# A minibinder against the Motiliproteus avidin

The starting design is an 86-residue minibinder that meets its target, avidin from Motiliproteus sp. MSK22-1, with a helix and the edge of a β-sheet. All structures and outcomes here are computed predictions, and none comes from an experiment.

Target sequence: MDREGTVMDEFIGSWESELGSVLTIEKIEHNQLIGTFTTHTGSTQGTYMMVGSIGFDESLVESDVGGSVGWVVSWNSGTSPENSVTTWTGQFKKNTDKQYIIVATWLYCRGMKPEDDWNSTLIGSNTFNKIK

Starting binder sequence: MVVIPLDDDERTAEGIAEVFKKYGIPSSKESLLDFLEFGRENIASEDQPVIAVHRQEMENHDLLVFVPAYKKFVIVDIEKVPASSR

Co-folded model of the target and the binder:
């Protein structure tokens, strides 16, 4: 009866952001992530393919060092495709309540005409909590 | 650092446009209104700003920062902010 709840078992699965978006990490091979990202707000509602990478292994996170992670979603698919992409870079770590979270910074880039280039690349934050 | 008071979107956009004109940054009313709406849709709390990143191809780099905690929009010229003010 090994339940281990290894760090990787906790990392794989679905994570919900404060805005209701869901990151689903389906598998990890050779430090590469594959899964999906589902959004419920804005012009990109739907479920999209997600790929990414991790920069950690179990020993780093277990020693209270956050696990580095990054992923990307192209919004150019589905029923209302956009000329845009978002990347997230962050840490998989425990919060003060000993619950695992992913805290990330995102860059959202959309193609713009030169006179709107200032609005092409936006930065914000997301915090993801595990749902499964 | 330039602080633009929060107001209705039209007046806030006009304030941003005037600052952009001083820095030679092209903008359109539609793009300014889009940015303001995007910020409202993507900020979960007043402590998590949405930042537009603008880089001029010349020698200056400008970073547009909106700081919701002050209920204002703040524009920071990165090359003019002291690196170690301490």
């Amino acid at each position: 009866m090994d339940r281990e709840g290894t760090v990787m078992d906790e990392f794989i699965g679905s994570w919900e952001s404060e805005l209701g978006s869901v990151l689903t990490i389906e598998k990890i091979e050779h430090n590469q992530l594959i899964g999906t990202f589902t959004t419920h707000t804005g012009s990109t509602q739907g479920t999209y393919m997600m790929v990414g990478s991790i920069g950690f292994d179990e020993s780093l996170v277990e020693s209270d060092v956050g696990g580095s992670v990054g992923w990307v979603v192209s919004w150019n698919s589905g029923t209302s495709p956009e000329n845009s992409v978002t990347t997230w870079t962050g840490q998989f770590k425990k919060n003060t309540d000993k619950q695992y979270i992913i805290v990330a910074t995102w860059l959202y880039c959309r193609g713009m005409k030169p006179e709107d280039d200032w609005n092409s690349t936006l930065i914000g934050s997301n915090t993801f909590n595990k749902i499964k | 650092m330039v602080v633009i008071p929060l107001d209705d979107d039209e007046r806030t956009a006009e304030g941003i446009a005037e600052v952009f004109k001083k820095y030679g940054i092209p903008s359109s009313k539609e793009s300014l209104l889009d940015f303001l709406e995007f910020g409202r849709e993507n900020i979960a709390s007043e402590d998590q700003p949405v930042i537009a990143v603008h880089r001029q191809e010349m020698e200056n780099h400008d970073l547009l920062v909106f700081v919701p905690a002050y209920k204002k929009f703040v524009i920071v010229d990165i090359e003019k902010v002291p690196a170690s003010s301490r």

The binder's second strand pairs with a target strand, I51 making backbone hydrogen bonds with target I123, and V53 with target T121. Binder F20, S31, L32, F35, A52 and H54 gather around W118, on a target loop. Along the binder's second helix, D34 forms a salt bridge with target R110, and F38 lies against target W106, Y108 and L122.

Each mutant is compared with the parent sequence, meaning the best design up to that point.

## The second helix and its flanking loops

The first mutant, F38Y/L64M, alters the ring that covers target W106, Y108 and L122, along with a third-strand leucine that has no steady target contact. The pair is predicted to be strongly deleterious, and the binder has no reliable placement. A hydroxyl may be costly to bury in this hydrophobic patch, though L64M could also disturb the binder's fold.

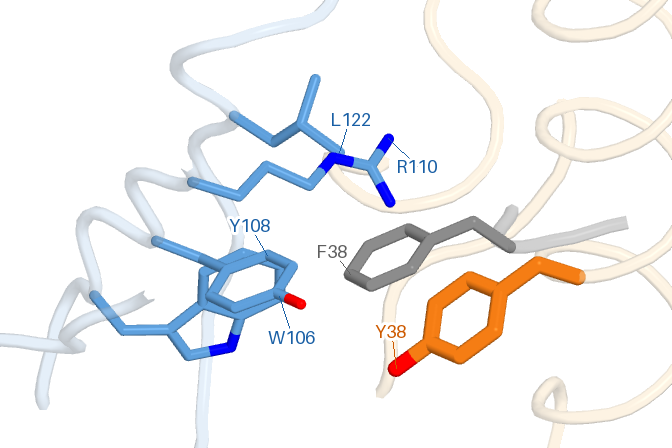
F38Y laid onto the parent's pose near target W106, Y108, R110 and L122, with the old side chain gray, the new one orange and target residues blue. Only one of the repeated predictions is pictured each time, with dashes for its possible hydrogen bonds; a bond that most other predictions lack is treated as absent in the text.

L32F replaces a leucine that rests against target W118. This mutant scores far below the parent sequence, with no convincing binding mode. Both side chains are hydrophobic, so the likely problem is shape: a rigid ring may not fit among the residues already surrounding the tryptophan.

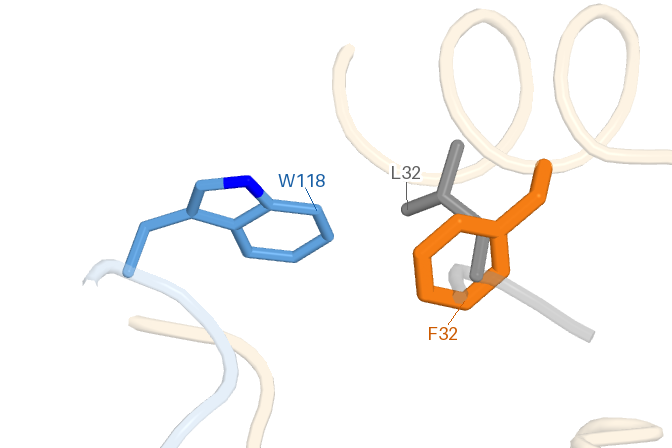
L32F beside target W118.

In S31K/A44V, the serine being replaced hydrogen-bonds to target D116 and N119 and sits against W118, while the alanine touches target E18 and L19. The result is predicted to be strongly deleterious, and the pose becomes uncertain. Lysine might seem a good partner for an aspartate, but it is probably too long to reproduce serine's close hydrogen bonds. The valine may contribute too.

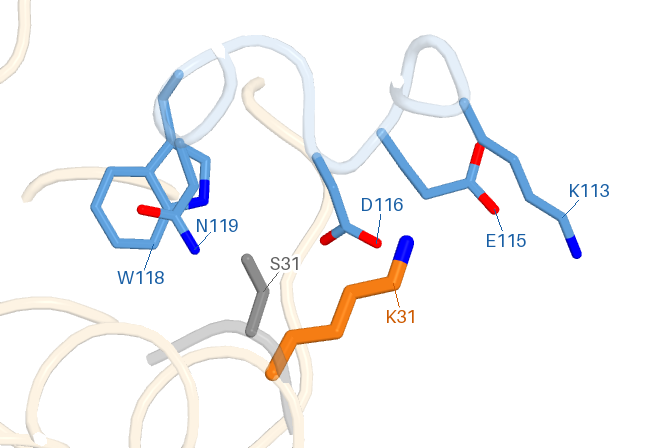
S31K overlaid on the parent's pose, among target K113, E115, D116, W118 and N119.

Q48L changes a binder loop glutamine that only grazes target E18, S125 and T127. It scores far below the parent sequence and yields no dependable complex. Such light contacts do not explain so large a loss, although leucine is a poor chemical match for these polar neighbours.

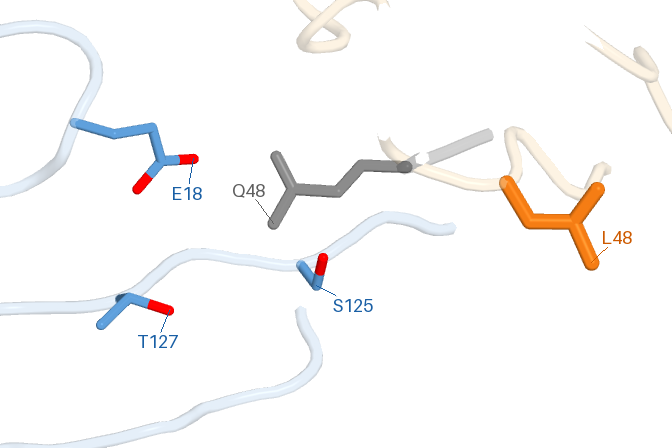
Q48L with target E18, S125 and T127.

F38P returns to the phenylalanine over target W106, Y108 and L122. Proline here is predicted to be highly deleterious, leaving the binder without a settled position. It removes both the ring and a backbone NH, so it plausibly harms the packing and the helix together.

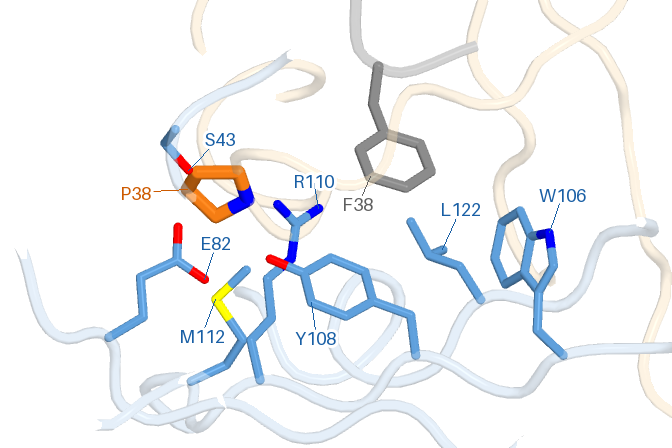
F38P placed on the parent's pose, facing target residues that include W106, Y108, R110 and L122.

F38V offers the same three target residues a smaller hydrophobic side chain. It too scores far below the parent sequence, and its docking is unreliable. Valine probably cannot span the patch, and it suits a helix less well. Taken together, the edits at this position suggest a need for a large, wholly nonpolar ring.

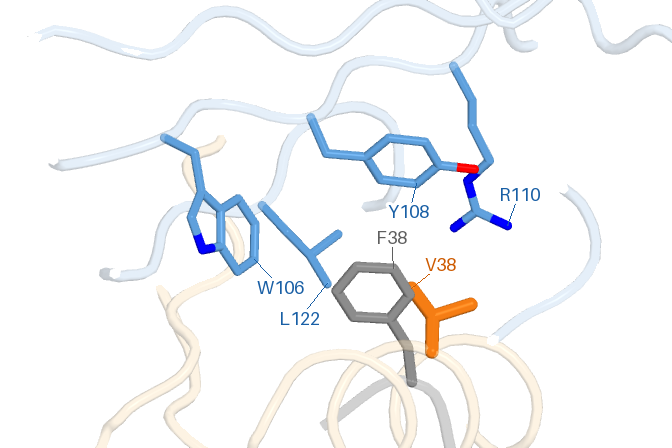
F38V opposite target W106, Y108, R110 and L122.

One helical turn earlier, F35H swaps the ring that contacts target W118, N119 and L122. The edit is predicted to be strongly deleterious, with no well-defined complex. Histidine is flat but smaller and more polar, and its nitrogens may lack partners between a tryptophan and a leucine.

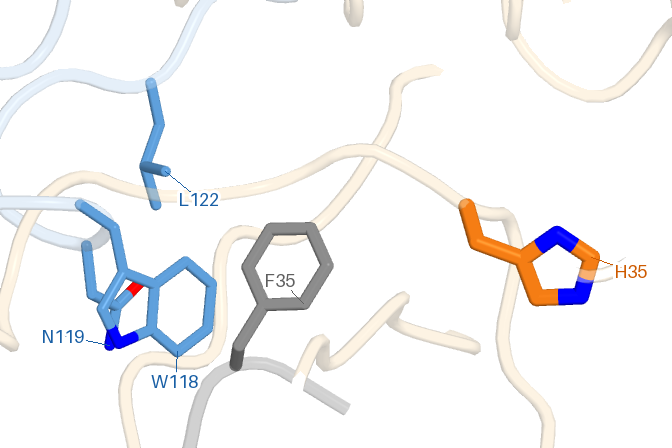
F35H superimposed on the parent's pose, with target W118, N119 and L122.

S28G/L32I combines edits at a loop serine that hydrogen-bonds to target D116 and at the leucine beside target W118. The mutant scores far below the parent sequence and cannot be placed with confidence. Glycine gives up the hydroxyl and may loosen the approach to the helix, but this mutant alone cannot separate the two edits.

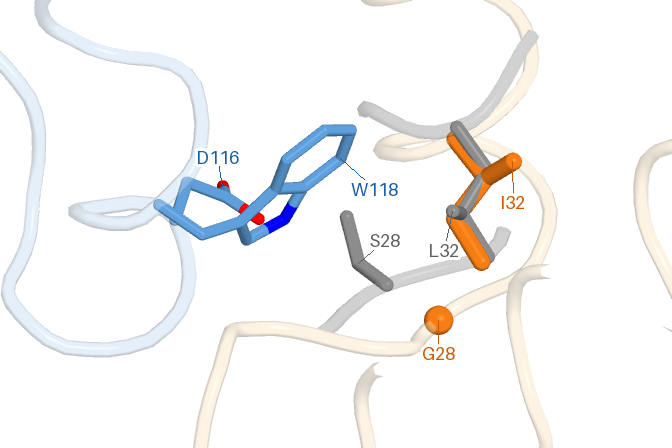
S28G and L32I laid onto the parent's pose beside target D116 and W118.

## The strand pairing and the loops around the helix

P26A/I51M alters a proline lying against target E115 and the strand residue whose backbone pairs with target I123. Together they are predicted to be strongly deleterious, and no trustworthy pose emerges. Methionine can make the same backbone bonds, so the cost may lie in flexibility: proline restrains a loop, and β-branched isoleucine favors a strand.

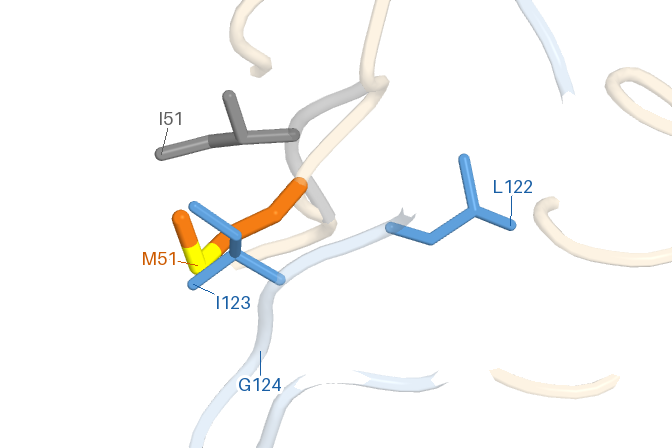
I51M overlaid on the parent's pose next to target L122, I123 and G124.

E41T edits a second-helix glutamate that only brushes target L19 and G42. It scores below the parent sequence, by less than the earlier mutants, and its pose is also uncertain. The contacts say little about why, though threonine is generally less comfortable in a helix.

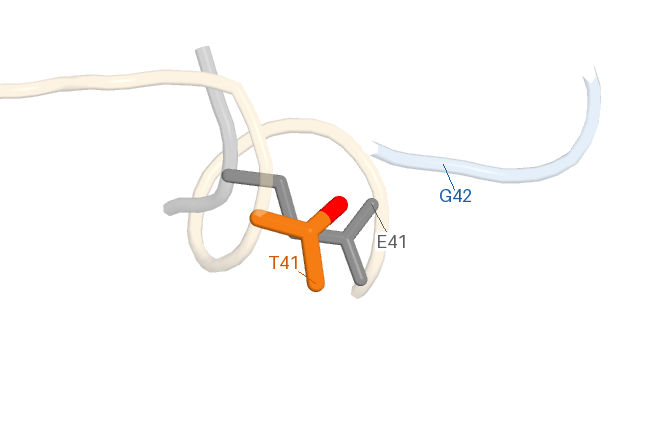
E41T near target G42.

L32I/I43P pairs the isoleucine edit beside target W118 with a change at a loop residue that skims target L19. This combination is predicted to be beneficial and becomes the parent sequence. I32 keeps the contact with W118, and P43 still touches L19 only lightly. Binder S31 trades a hydrogen bond to target N119 for one to W118, binder V50 gains target L122, and binder A44 loses target E18.

Proline may steady the loop after the helix, but neither edit is tested alone. Since isoleucine is acceptable here, S28G becomes the likelier cause of the loss in S28G/L32I.

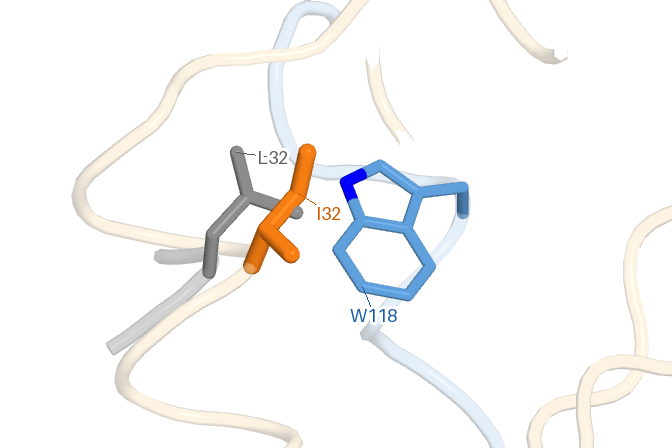
L32I beside target W118.

V50A/I51H changes the valine now touching target W106 and L122, plus the isoleucine paired with target I123. It scores far below the new parent sequence, with no clear docking arrangement. Alanine would cover less of the hydrophobic patch, and histidine, like methionine before it, lacks the β-branching that may hold the strand in shape. Either could be responsible.

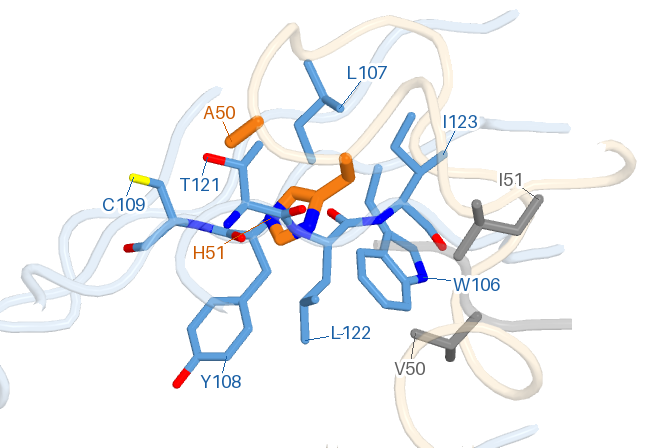
V50A and I51H placed on the parent's pose, with target residues including W106, Y108, T121, L122 and I123.

E46P sits in the loop leading into the binder's second strand, where the glutamate has no lasting target contact. The edit is predicted to be strongly beneficial and is carried forward with L32I and I43P. The proline makes no steady contact either, and the gains appear elsewhere. Binder S27 forms a backbone hydrogen bond with target E115, P26 rests against E115 as it did at the start, and binder H54 reaches target D117.

The effect is presumably indirect. A stiffer loop may set the helix and strand in register with the target, and removing a negative charge may also help against this acidic protein.

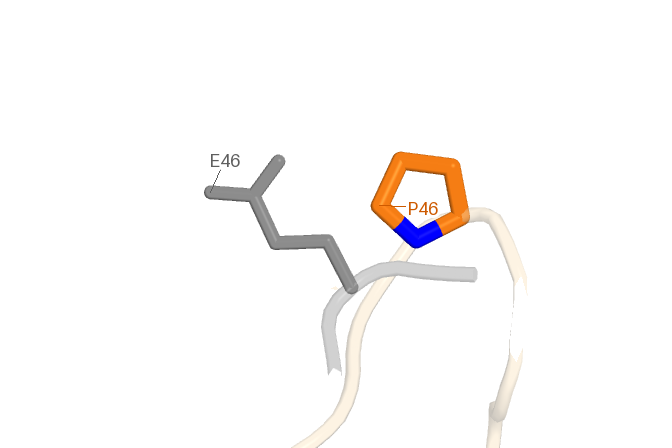
E46P, with no target residue close enough to be drawn.

P43L/V50F enlarges both the proline, which by now lies against target L19, and the valine on target W106 and L122. The mutant falls far below the parent sequence in score, and its position on the target is unresolved. Leucine would release the loop's restraint, and phenylalanine may crowd a patch that binder F38 already shares. With V50A/I51H, this hints that valine is about the right size, though neither mutant isolates it.

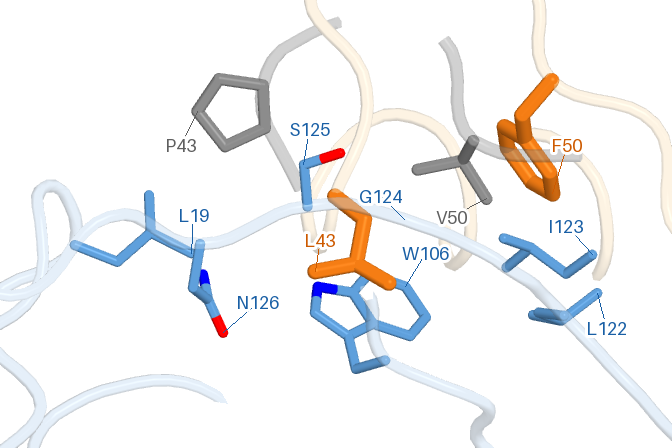
P43L and V50F superimposed on the parent's pose, with target residues including L19, W106, L122 and I123.

## Around the target's tryptophan loop

F20L/V53Y edits a first-helix ring touching target W118 and a valine that pairs with target T121 while leaning on I123. The pair is predicted to be strongly deleterious, though a pose can still be read. L20 retains contact with W118, and Y53 keeps the backbone bond but loses the side-chain contact with I123. Binder I25 gains contact with W118, while binder V67 loses it and binder H54 leaves target D117. The pocket around the tryptophan seems to rearrange, and intact strand pairing does not make up for the changes in packing.

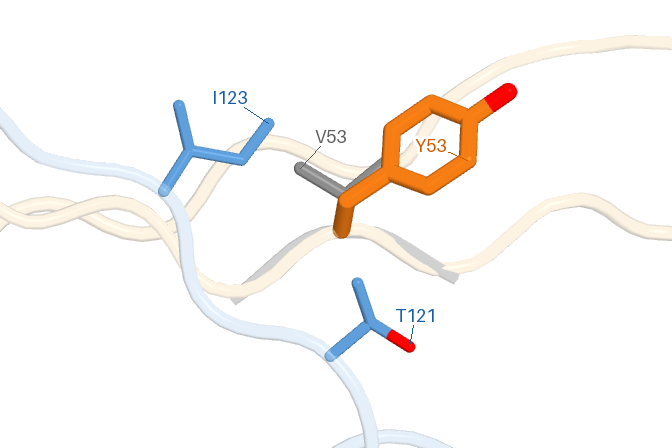
V53Y with target T121 and I123.

I25L/S28N changes an isoleucine at the fringe of target W118 and the serine bonded to target D116. It scores far below the parent sequence, and no credible pose is found. Asparagine can donate a hydrogen bond, but with a different reach. Both mutants that replace S28 fare badly, which suggests that its short hydroxyl matters, although each carries a second edit.

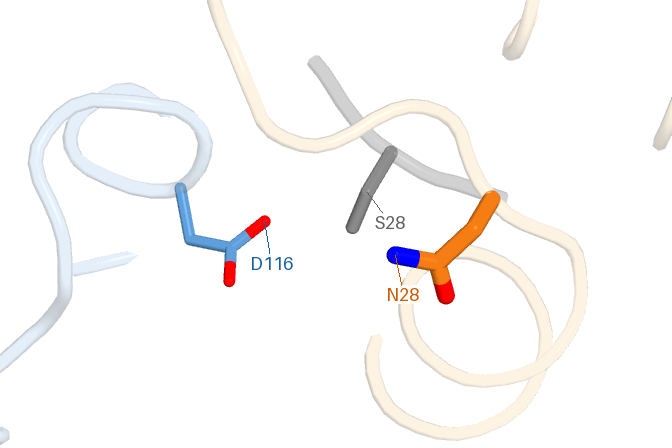
S28N laid onto the parent's pose beside target D116.

S27P/A44S replaces the serine whose backbone bonds to target E115 and an alanine that no longer has a steady target contact. This mutant is predicted to be strongly deleterious, with the binder's placement left in doubt. Proline has no amide hydrogen and restricts the backbone, so it could break the link to E115, though A44S cannot be excluded.

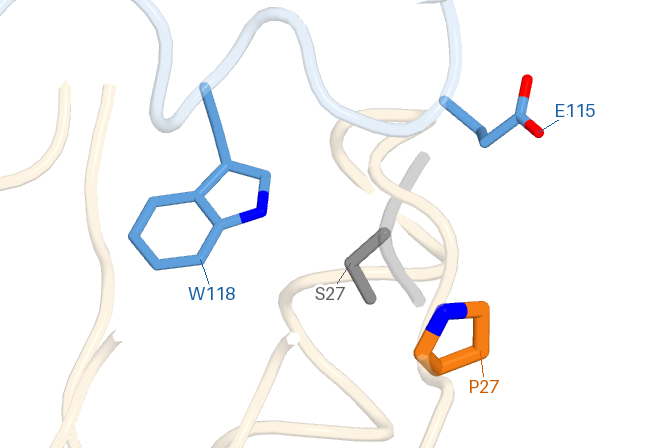
S27P overlaid on the parent's pose near target E115 and W118.

## What this target wants from a binder

The best design is L32I/I43P/E46P, which scores far above the starting design and has a confidently predicted interface.

Final binder sequence: MVVIPLDDDERTAEGIAEVFKKYGIPSSKESILDFLEFGRENPASPDQPVIAVHRQEMENHDLLVFVPAYKKFVIVDIEKVPASSR

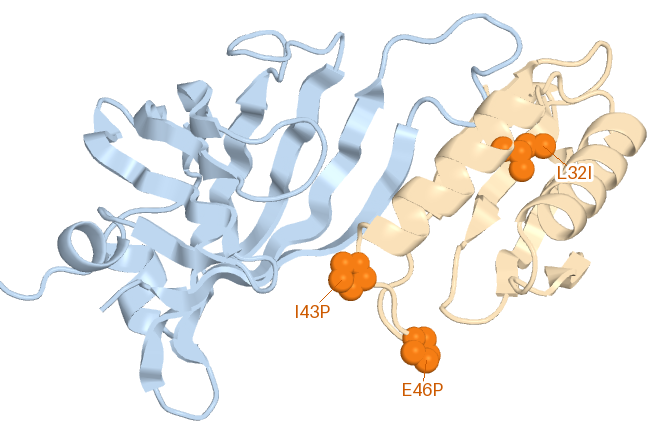
The whole final complex, with the target pale blue, the binder pale orange and the side chains that differ from the start as orange spheres.

The predictions favor a close-fitting, largely hydrophobic pocket for target W118, lined by binder F20, I32, F35, A52, H54 and V67. They favor phenylalanine at binder positions 35 and 38, with F38 and a modest side chain such as V50 covering target W106 and L122, and F38 also reaching Y108. The β-branched binder residues I51 and V53 appear to suit the pairing with target I123 and T121.

The target's acidic loop seems best met by small polar residues: binder S28 and S31 at target D116, and the backbone of binder S27 at target E115. The salt bridge from binder D34 to target R110 persists, though no edit tests it.

The models disfavor an aromatic ring at binder position 32, a polar ring at 35, and a small residue at 38. Even loosely contacting positions such as binder Q48 need care. Proline is favored in the loop between the second helix and second strand, most clearly at 46, and is best avoided where the backbone must hydrogen-bond within a helix or to the target.